An antibody Fv against a FeoA-like domain

The target is a FeoA-like domain protein, from a family associated with bacterial ferrous iron transport. Its site combines a helical surface with an adjoining strand and a cluster of charged side chains.

Target sequence: MKTLGDVAVGDSSVIVKLHGTGALRRHLMDMGLIKGTAFKVVKVAPLGDPVQITVRGYELSIRKEEAAIVEVE

Starting Fv: VH: QVQLVESGGGSVQPGRSLRLSCEASGFTFSHYAMHWVRQPPGKGLEWVSSIWVAFGRTAYADSVKGRFTISRDNARNSLYLQMNSLRLEDTAFYYCAKNKRPGSASDFDFDYWGQGTLVTVSS VL: QSVLTQPPSASGTPGQRVTISCSGSSSIIGDGYVYWYQQLPGTAPKLLIYRNNKRPSGVPDRFSGSRSGTSASLAISGLRSEDEADYYCAAELSDSSYILVFGTGTKVTVL

In silico complex, binder last:
Amino acid sequence: MKTLGDVAVGDSSVIVKLHGTGALRRHLMDMGLIKGTAFKVVKVAPLGDPVQITVRGYELSIRKEEAAIVEVE
Amino acid sequence: QVQLVESGGGSVQPGRSLRLSCEASGFTFSHYAMHWVRQPPGKGLEWVSSIWVAFGRTAYADSVKGRFTISRDNARNSLYLQMNSLRLEDTAFYYCAKNKRPGSASDFDFDYWGQGTLVTVSS
Amino acid sequence: QSVLTQPPSASGTPGQRVTISCSGSSSIIGDGYVYWYQQLPGTAPKLLIYRNNKRPSGVPDRFSGSRSGTSASLAISGLRSEDEADYYCAAELSDSSYILVFGTGTKVTVL
């Protein structure tokens, strides 16, 4: 399974599925990170947390635990 | 250095209105969710309202819903709270606060707070 | 309205471990995230713990958060005089991630 955390800086991808349950999944959906959403990885901190992405003109800061449940193309 | 400065507090009678302001600096204001939290003197914290980045989404505590309106002016780096139909129980210090990370849509991790502005509602 | 209950006070001597509980009904503190805030006398609150157990940069690792069911806990190990403050939990409402409820607050005294 390829996740958001596996996407290299400068690359774009599309969300295939959100895994997980509860507050973690709910917060990702609230940010608009749902199936079919395109994004681009702008920056990754040295430990892989956070991952900075852009989605529809918004800058989002994605935590490692959030990125791990976001399956991508 | 992040700075948040509240203003607009004062003494008013029940039923009156006040508008609070929070001037922000040291970060890209338009990228962050902003919040109001109040604290009656000598008492605990109460979340009041939030405004997020996406879709102009807002939320309110039941105690203020229908009476208070949160808004922001991203060009002025300013957050507002319009408080109508004020009641005795609205007496409190009012703090503005910002989310820790940009683009948050439902987090409440307030990493920077202002100093608060006092609102007193009394007859 | 909704209430997250904390003990009104807790105390310890320097070096001891102090634990503060935070509890509510499942309609308040269900699967939503829990946060902890420290408020030193005369100052605005400071974030200690977010998303149940994470520390922001600059918060010492002697502060730890944990969660079990409808209860959450803050532990302060190696208690120091500068830890004398009020501590508040806060939780996202169980059916709405857009609503926050603060706990009743705990005054920690260092003896």

Numbering runs sequentially along each chain, with no antibody scheme. Binder residues carry VH or VL, and unprefixed residues belong to the target. All structures are modelled, and every effect reflects a computed assessment of the interface rather than a measurement.

At the start, the third VH loop reaches from H27, D30 and M31 on a helix to S61 on the strand. The second VH loop rests on Y58, while VL contacts the same helix and the charged trio R63, E65 and E66. This design begins as the current lead, against which each mutant is judged.

The first mutant pairs VH A54F with VH S106N. The alanine lies against Y58, and the serine hydrogen-bonds to H27 and D30. Together the swaps are predicted to weaken binding. No reliable pose emerges, so crowding by either larger side chain is only a guess.

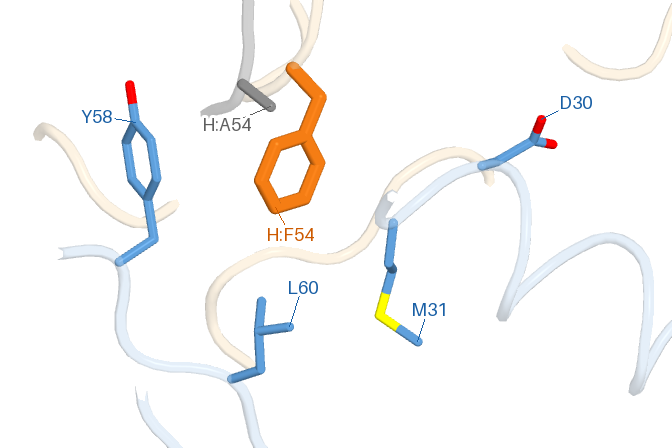
VH A54F near D30, M31, Y58 and L60, with the old side chain gray, the new one orange and target residues blue. In every panel, a dashed line is a polar contact in that particular model; a bond that most other predictions lack is treated as absent in the text.

VL Y33H replaces a ring that leans on A23 and H27, and is predicted to diminish binding sharply. The model cannot place this mutant with confidence; the smaller, more polar histidine may cover the helix poorly.

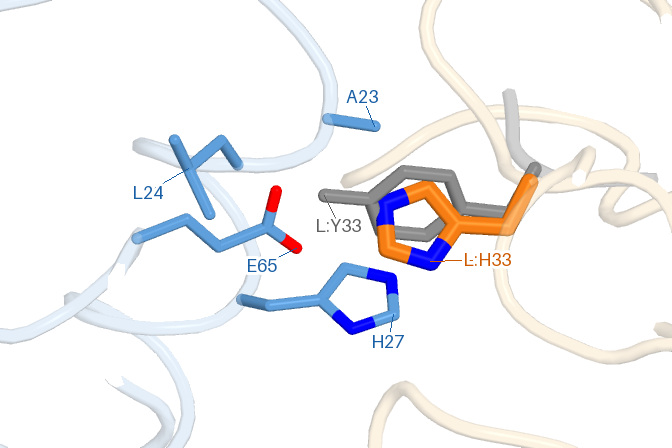
VL Y33H laid onto the earlier pose, beside A23, L24, H27 and E65.

VH S106N returns with VL D31H, altering both the serine bonded to H27 and D30 and an aspartate that forms a salt bridge with R26. The pair is predicted to weaken binding greatly. Histidine would probably forfeit that bridge, but there is no trustworthy pose to check.

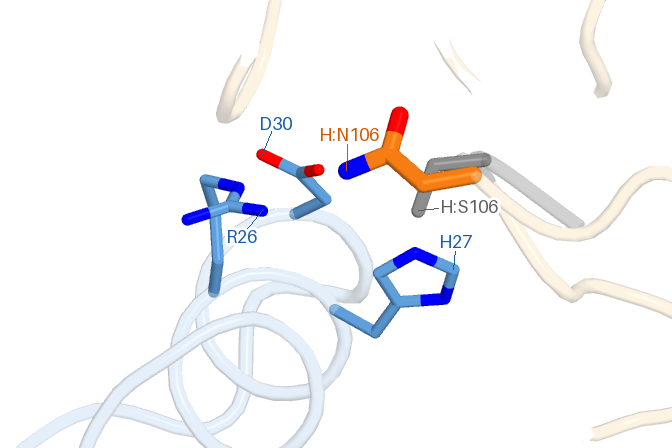
VH S106N laid onto the earlier pose, with R26, H27 and D30.

Next come VH V53I and VH R101Y. The valine touches Y58, while the arginine bonds to the S61 backbone and pairs with E66. This mutant is predicted to diminish binding. Its placement is uncertain, and the cost cannot be assigned to either swap.

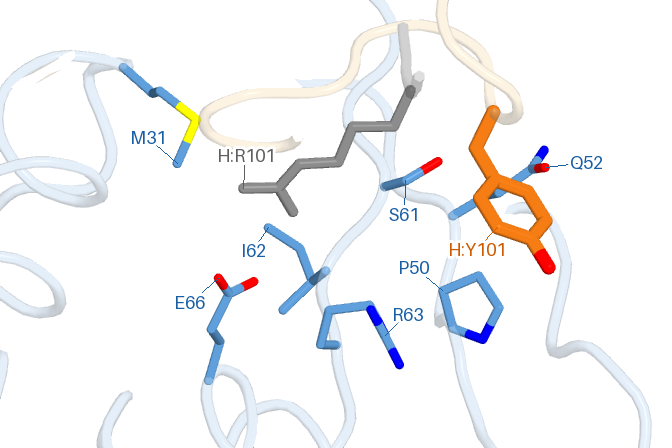
VH R101Y among P50, S61, R63 and E66.

Another mutant combines VH R101Y, VH G103Y and VL R51T. The VH arginine holds S61 and E66, the glycine only grazes M31, E59 and L60, and the VL arginine bonds to H27 and bridges to E65 and E66. The combination is predicted to strengthen binding greatly, and all three swaps enter the current lead.

The pose shifts. VH Y101 settles on P50, VL T51 meets R63, and VH Y103 lies across Q52, E59 and L60, pairing backbone to backbone with S61. The VH P102 backbone also bonds to S61, VH F55 gains M31 and Y58, and VH K100 no longer sits near the like charge of R63. A closer fit along the strand plausibly outweighs the lost salt bridges, though no single swap can take the credit.

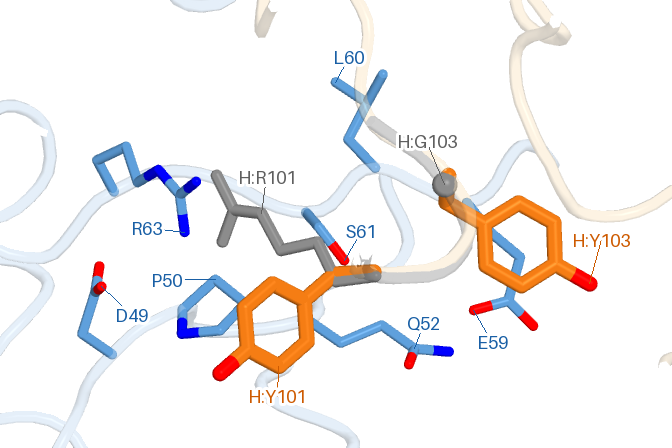
VH R101Y and VH G103Y near P50, Q52, E59, L60 and S61, with the old binder laid onto the new pose.

In this pose, VH Y101E and VH Y103Q replace the rings on P50 and on Q52, E59 and L60, while VL S94Q changes a residue whose backbone bonds to R26. The set is predicted to weaken binding severely. Most contacts survive, apart from that with Q52, which suggests that flexible polar chains reach the same places but cover them less well than rings.

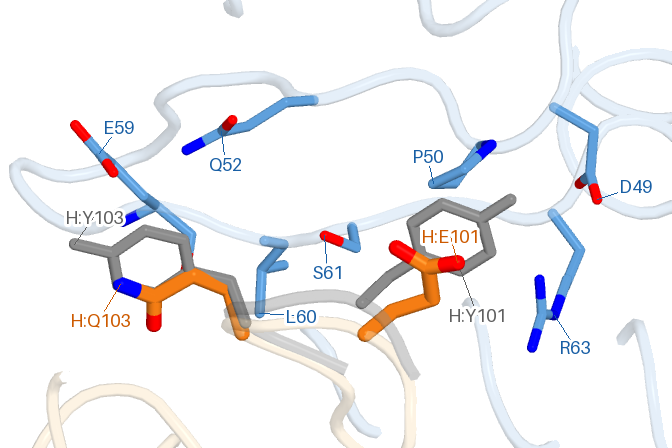
VH Y103Q and VH Y101E with D49, P50, E59, L60 and S61.

VH D109E lengthens an acid paired with R63, and VL S97W replaces a serine bonded to R26. These are predicted to diminish binding considerably. The salt bridge persists, the tryptophan reaches L24 and H27, and VL D95 picks up R26. However, the serine's bond goes, as does the packing of VH S106 on H27 and VH D107 on R63, so the added bulk may displace neighbours.

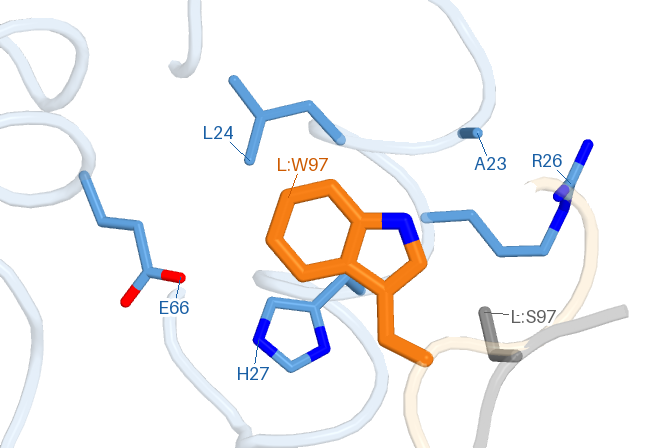
VL S97W beside L24, R26 and H27.

VH A54P stands alone, at an alanine that now just brushes L60. It is predicted to boost binding and joins the current lead. Proline sits against both Y58 and L60; elsewhere VL K54 gains D49 and VH Y103 loses Q52. The compact ring probably fills out this hydrophobic patch and may also steady the loop.

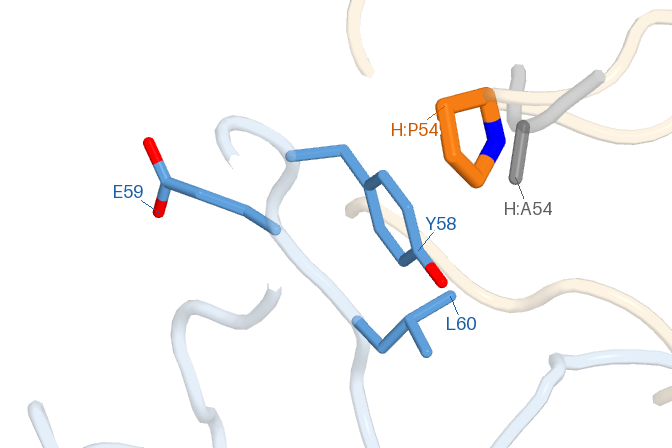
VH A54P next to Y58, E59 and L60.

VL S94P and VL Y98H both fall in the third VL loop, where the serine's backbone bonds to R26 and the tyrosine rests on H27 while bonding to D30. The mutant is predicted to weaken binding markedly. Both hydrogen bonds remain, but histidine no longer covers H27. That loss, or strain from the proline, could be responsible.

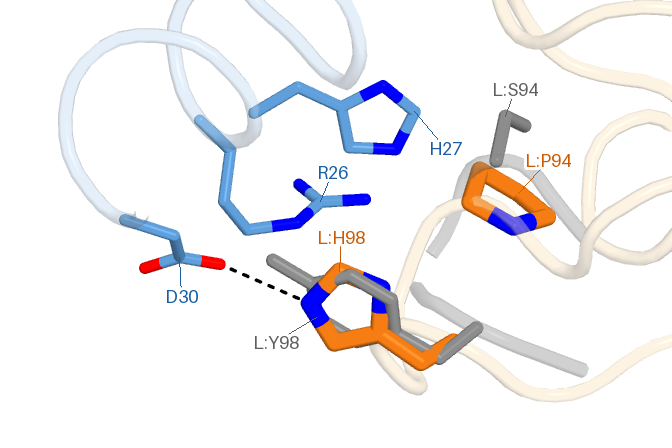
VL Y98H and VL S94P with R26, H27 and D30.

VH Y103R replaces the ring over E59 and L60, alongside VL Y50F at a framework position that skims D49 and R63. Jointly they are predicted to diminish binding steeply. Arginine keeps the strand contacts, and phenylalanine meets R63 as VL Y33 and VL T51 lose it. Either the missing VH ring or the rearrangement around R63 may be costly.

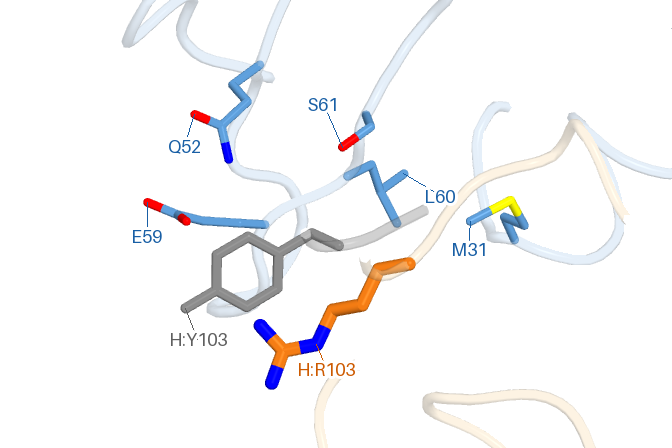
VH Y103R near M31, Q52, E59, L60 and S61.

Two acids become amides in VH D109Q and VL E92Q; the first pairs with R63 and the second hydrogen-bonds to H27. Neutralizing them is predicted to weaken binding greatly. No dependable pose results, but at least one of these charges seems to matter.

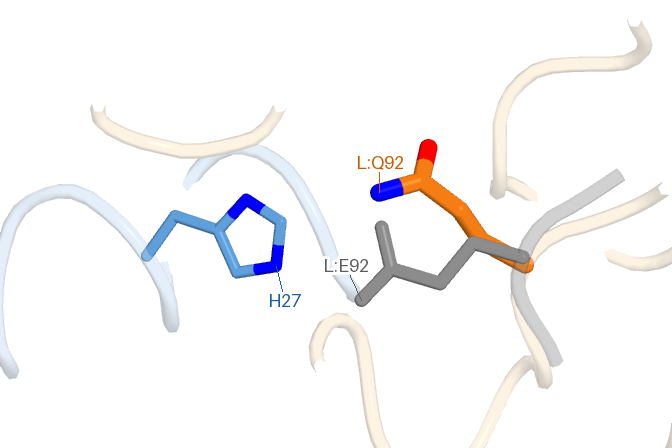
VL E92Q beside H27.

VL E92L changes that same partner of H27 by itself, and is predicted to diminish binding sharply. Leucine still touches H27 but cannot hydrogen-bond to it, and a new bond from VL D31 to the L24 backbone does not compensate. The histidine appears to need a polar partner here.

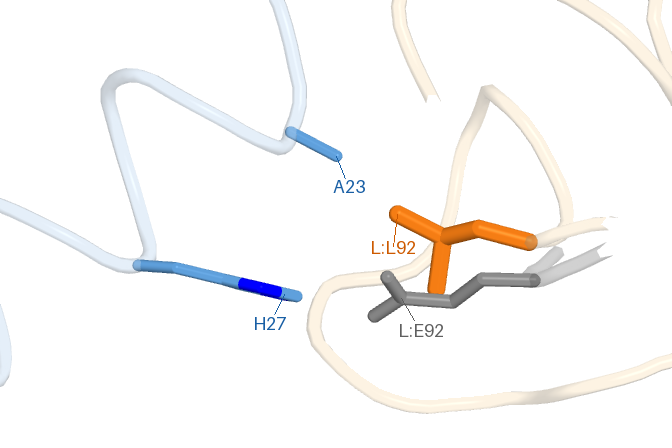
VL E92L with A23 and H27.

VH Y103R, at the ring on E59 and L60, now comes with VL D31S, at an aspartate that touches G22 and bonds to the A23 backbone. This pairing is predicted to weaken binding substantially. Arginine keeps only the backbone bond to S61, serine bonds to the T21 backbone instead, and VL T51 and VL K54 let go of R63 and D49. Thinner packing is a likely cause.

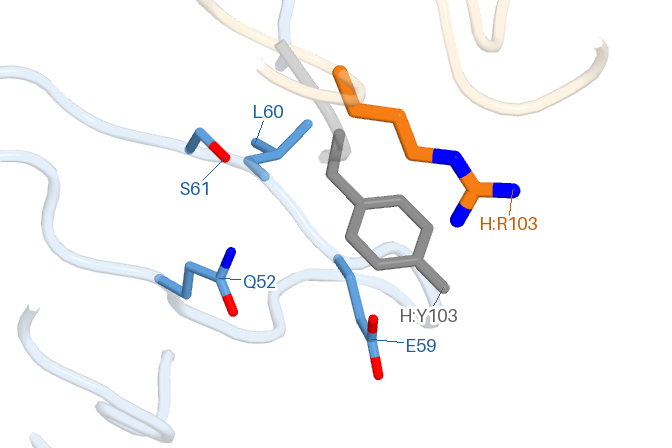
VH Y103R with Q52, E59, L60 and S61.

VH P54D and VL S94G replace the proline on Y58 and L60 and the serine whose backbone holds R26. They are predicted to diminish binding heavily. Aspartate scarcely reaches M31, glycine scarcely reaches R26, and VH F55 loses M31, although VH Y103 regains Q52. A charge probably suits the hydrophobic patch badly, and glycine may loosen its loop.

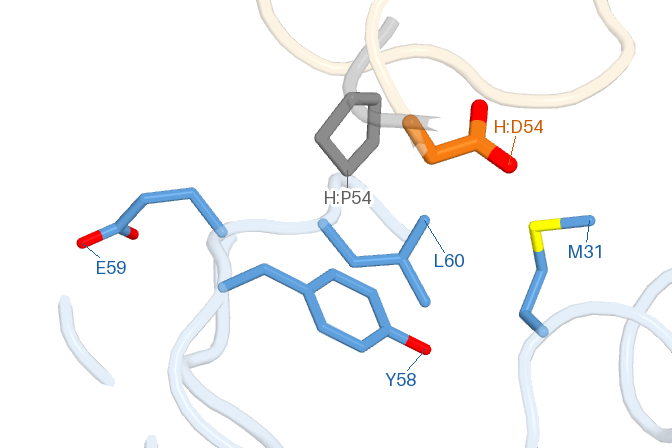
VH P54D near M31, Y58 and L60.

VH Y103F and VL Y33F each remove a hydroxyl, one from the ring on E59 and L60, the other from a ring now against L24, R63, E65 and E66. The two are predicted to strengthen binding, and both pass into the current lead. VH F103 keeps its contacts, VL F33 sheds only E66, and VL D31 gains a bond to the L24 backbone. Perhaps one or both hydroxyls were costly to bury, though the contacts do not settle it.

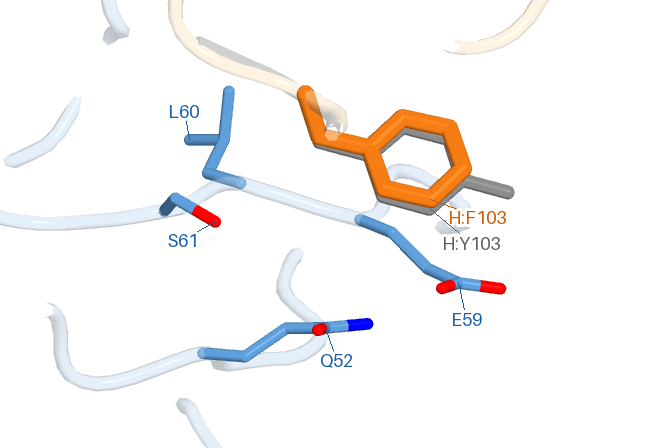
VH Y103F beside Q52, E59, L60 and S61.

VL T51E puts an acid where threonine rests on R63. The swap is predicted to weaken binding severely. Glutamate does form a salt bridge with R63, but it also comes close to D49 and E65, and VL D31 loses its bond to L24. Repulsion from the flanking acids likely outweighs the new pair.

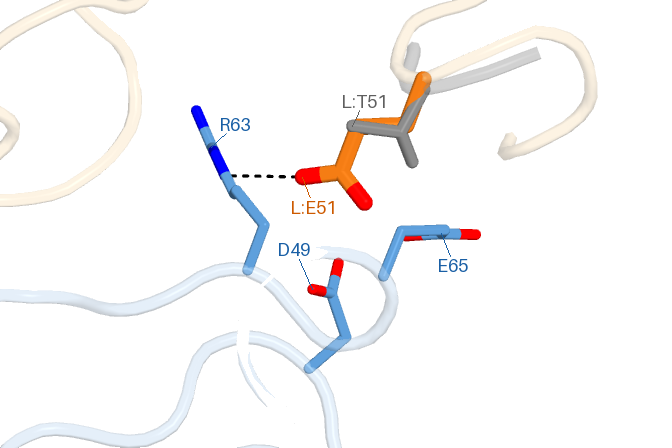
VL T51E among D49, R63 and E65.

VH P102E alters a proline that bonds to S61 through its backbone. Predicted binding is essentially unchanged, so the current lead stays. The backbone bond survives and glutamate adds a salt bridge to K43, whose benefit may be offset by a more flexible loop.

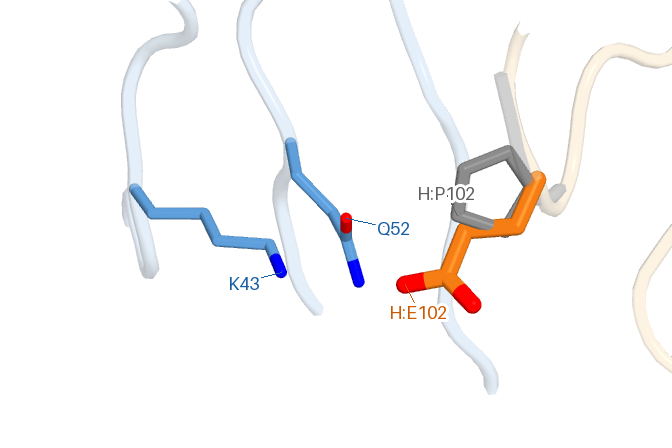
VH P102E with K43 and Q52.

VH P102I, VH D109S and VL S94V change the backbone partner of S61, an acid paired with R63 and the backbone partner of R26, respectively. Together they are predicted to diminish binding greatly. Isoleucine keeps the S61 bond, but serine finds no stable contact and valine hardly meets R26. VH D107 also stops packing against R63, and VL D31 loses L24. Releasing R63 is a plausible cause, though it is not isolated.

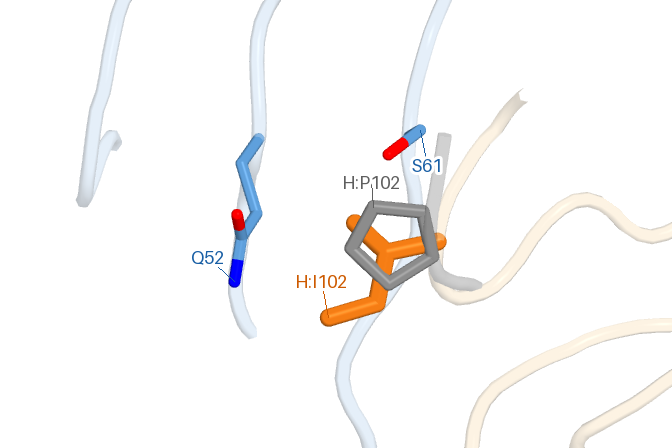
VH P102I next to Q52 and S61.

The best design overall carries VH A54P, VH R101Y, VH G103F, VL Y33F and VL R51T, and is predicted to bind far more strongly than the start.

Final Fv: VH: QVQLVESGGGSVQPGRSLRLSCEASGFTFSHYAMHWVRQPPGKGLEWVSSIWVPFGRTAYADSVKGRFTISRDNARNSLYLQMNSLRLEDTAFYYCAKNKYPFSASDFDFDYWGQGTLVTVSS VL: QSVLTQPPSASGTPGQRVTISCSGSSSIIGDGFVYWYQQLPGTAPKLLIYTNNKRPSGVPDRFSGSRSGTSASLAISGLRSEDEADYYCAAELSDSSYILVFGTGTKVTVL

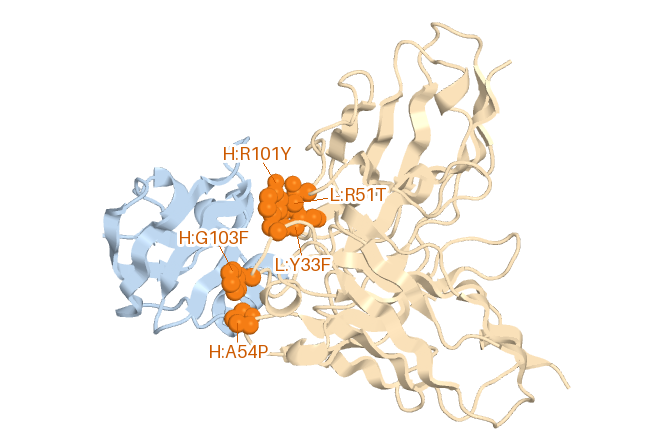
The whole final complex, with the target pale blue, the binder pale orange and side chains that differ from the start as orange spheres.

Along the target's strands, the predictions favor rings: an aromatic at VH 101 on P50, phenylalanine at VH 103 over E59 and L60, and VH P54 and VH F55 on Y58 and L60. The backbones of VH 102 and VH 103 hold S61, and VH 102 tolerates glutamate as well as proline. On the helix they favor hydrogen-bonding partners, most clearly VL E92 for H27, supported by VL Y98 at D30, VL S94 and VL S97 at R26, and VL D31 at the backbone of A23 and L24.

Around R63, the preferred arrangement takes its negative charge from VH D107 and VH D109, with neutral packing from VL T51 and VL F33. The predictions argue directly against an acid at VL 51 and leucine at VL 92. Less directly, since those swaps came in groups, they discourage polar or charged replacements for the rings on the strands and any change to VH D109.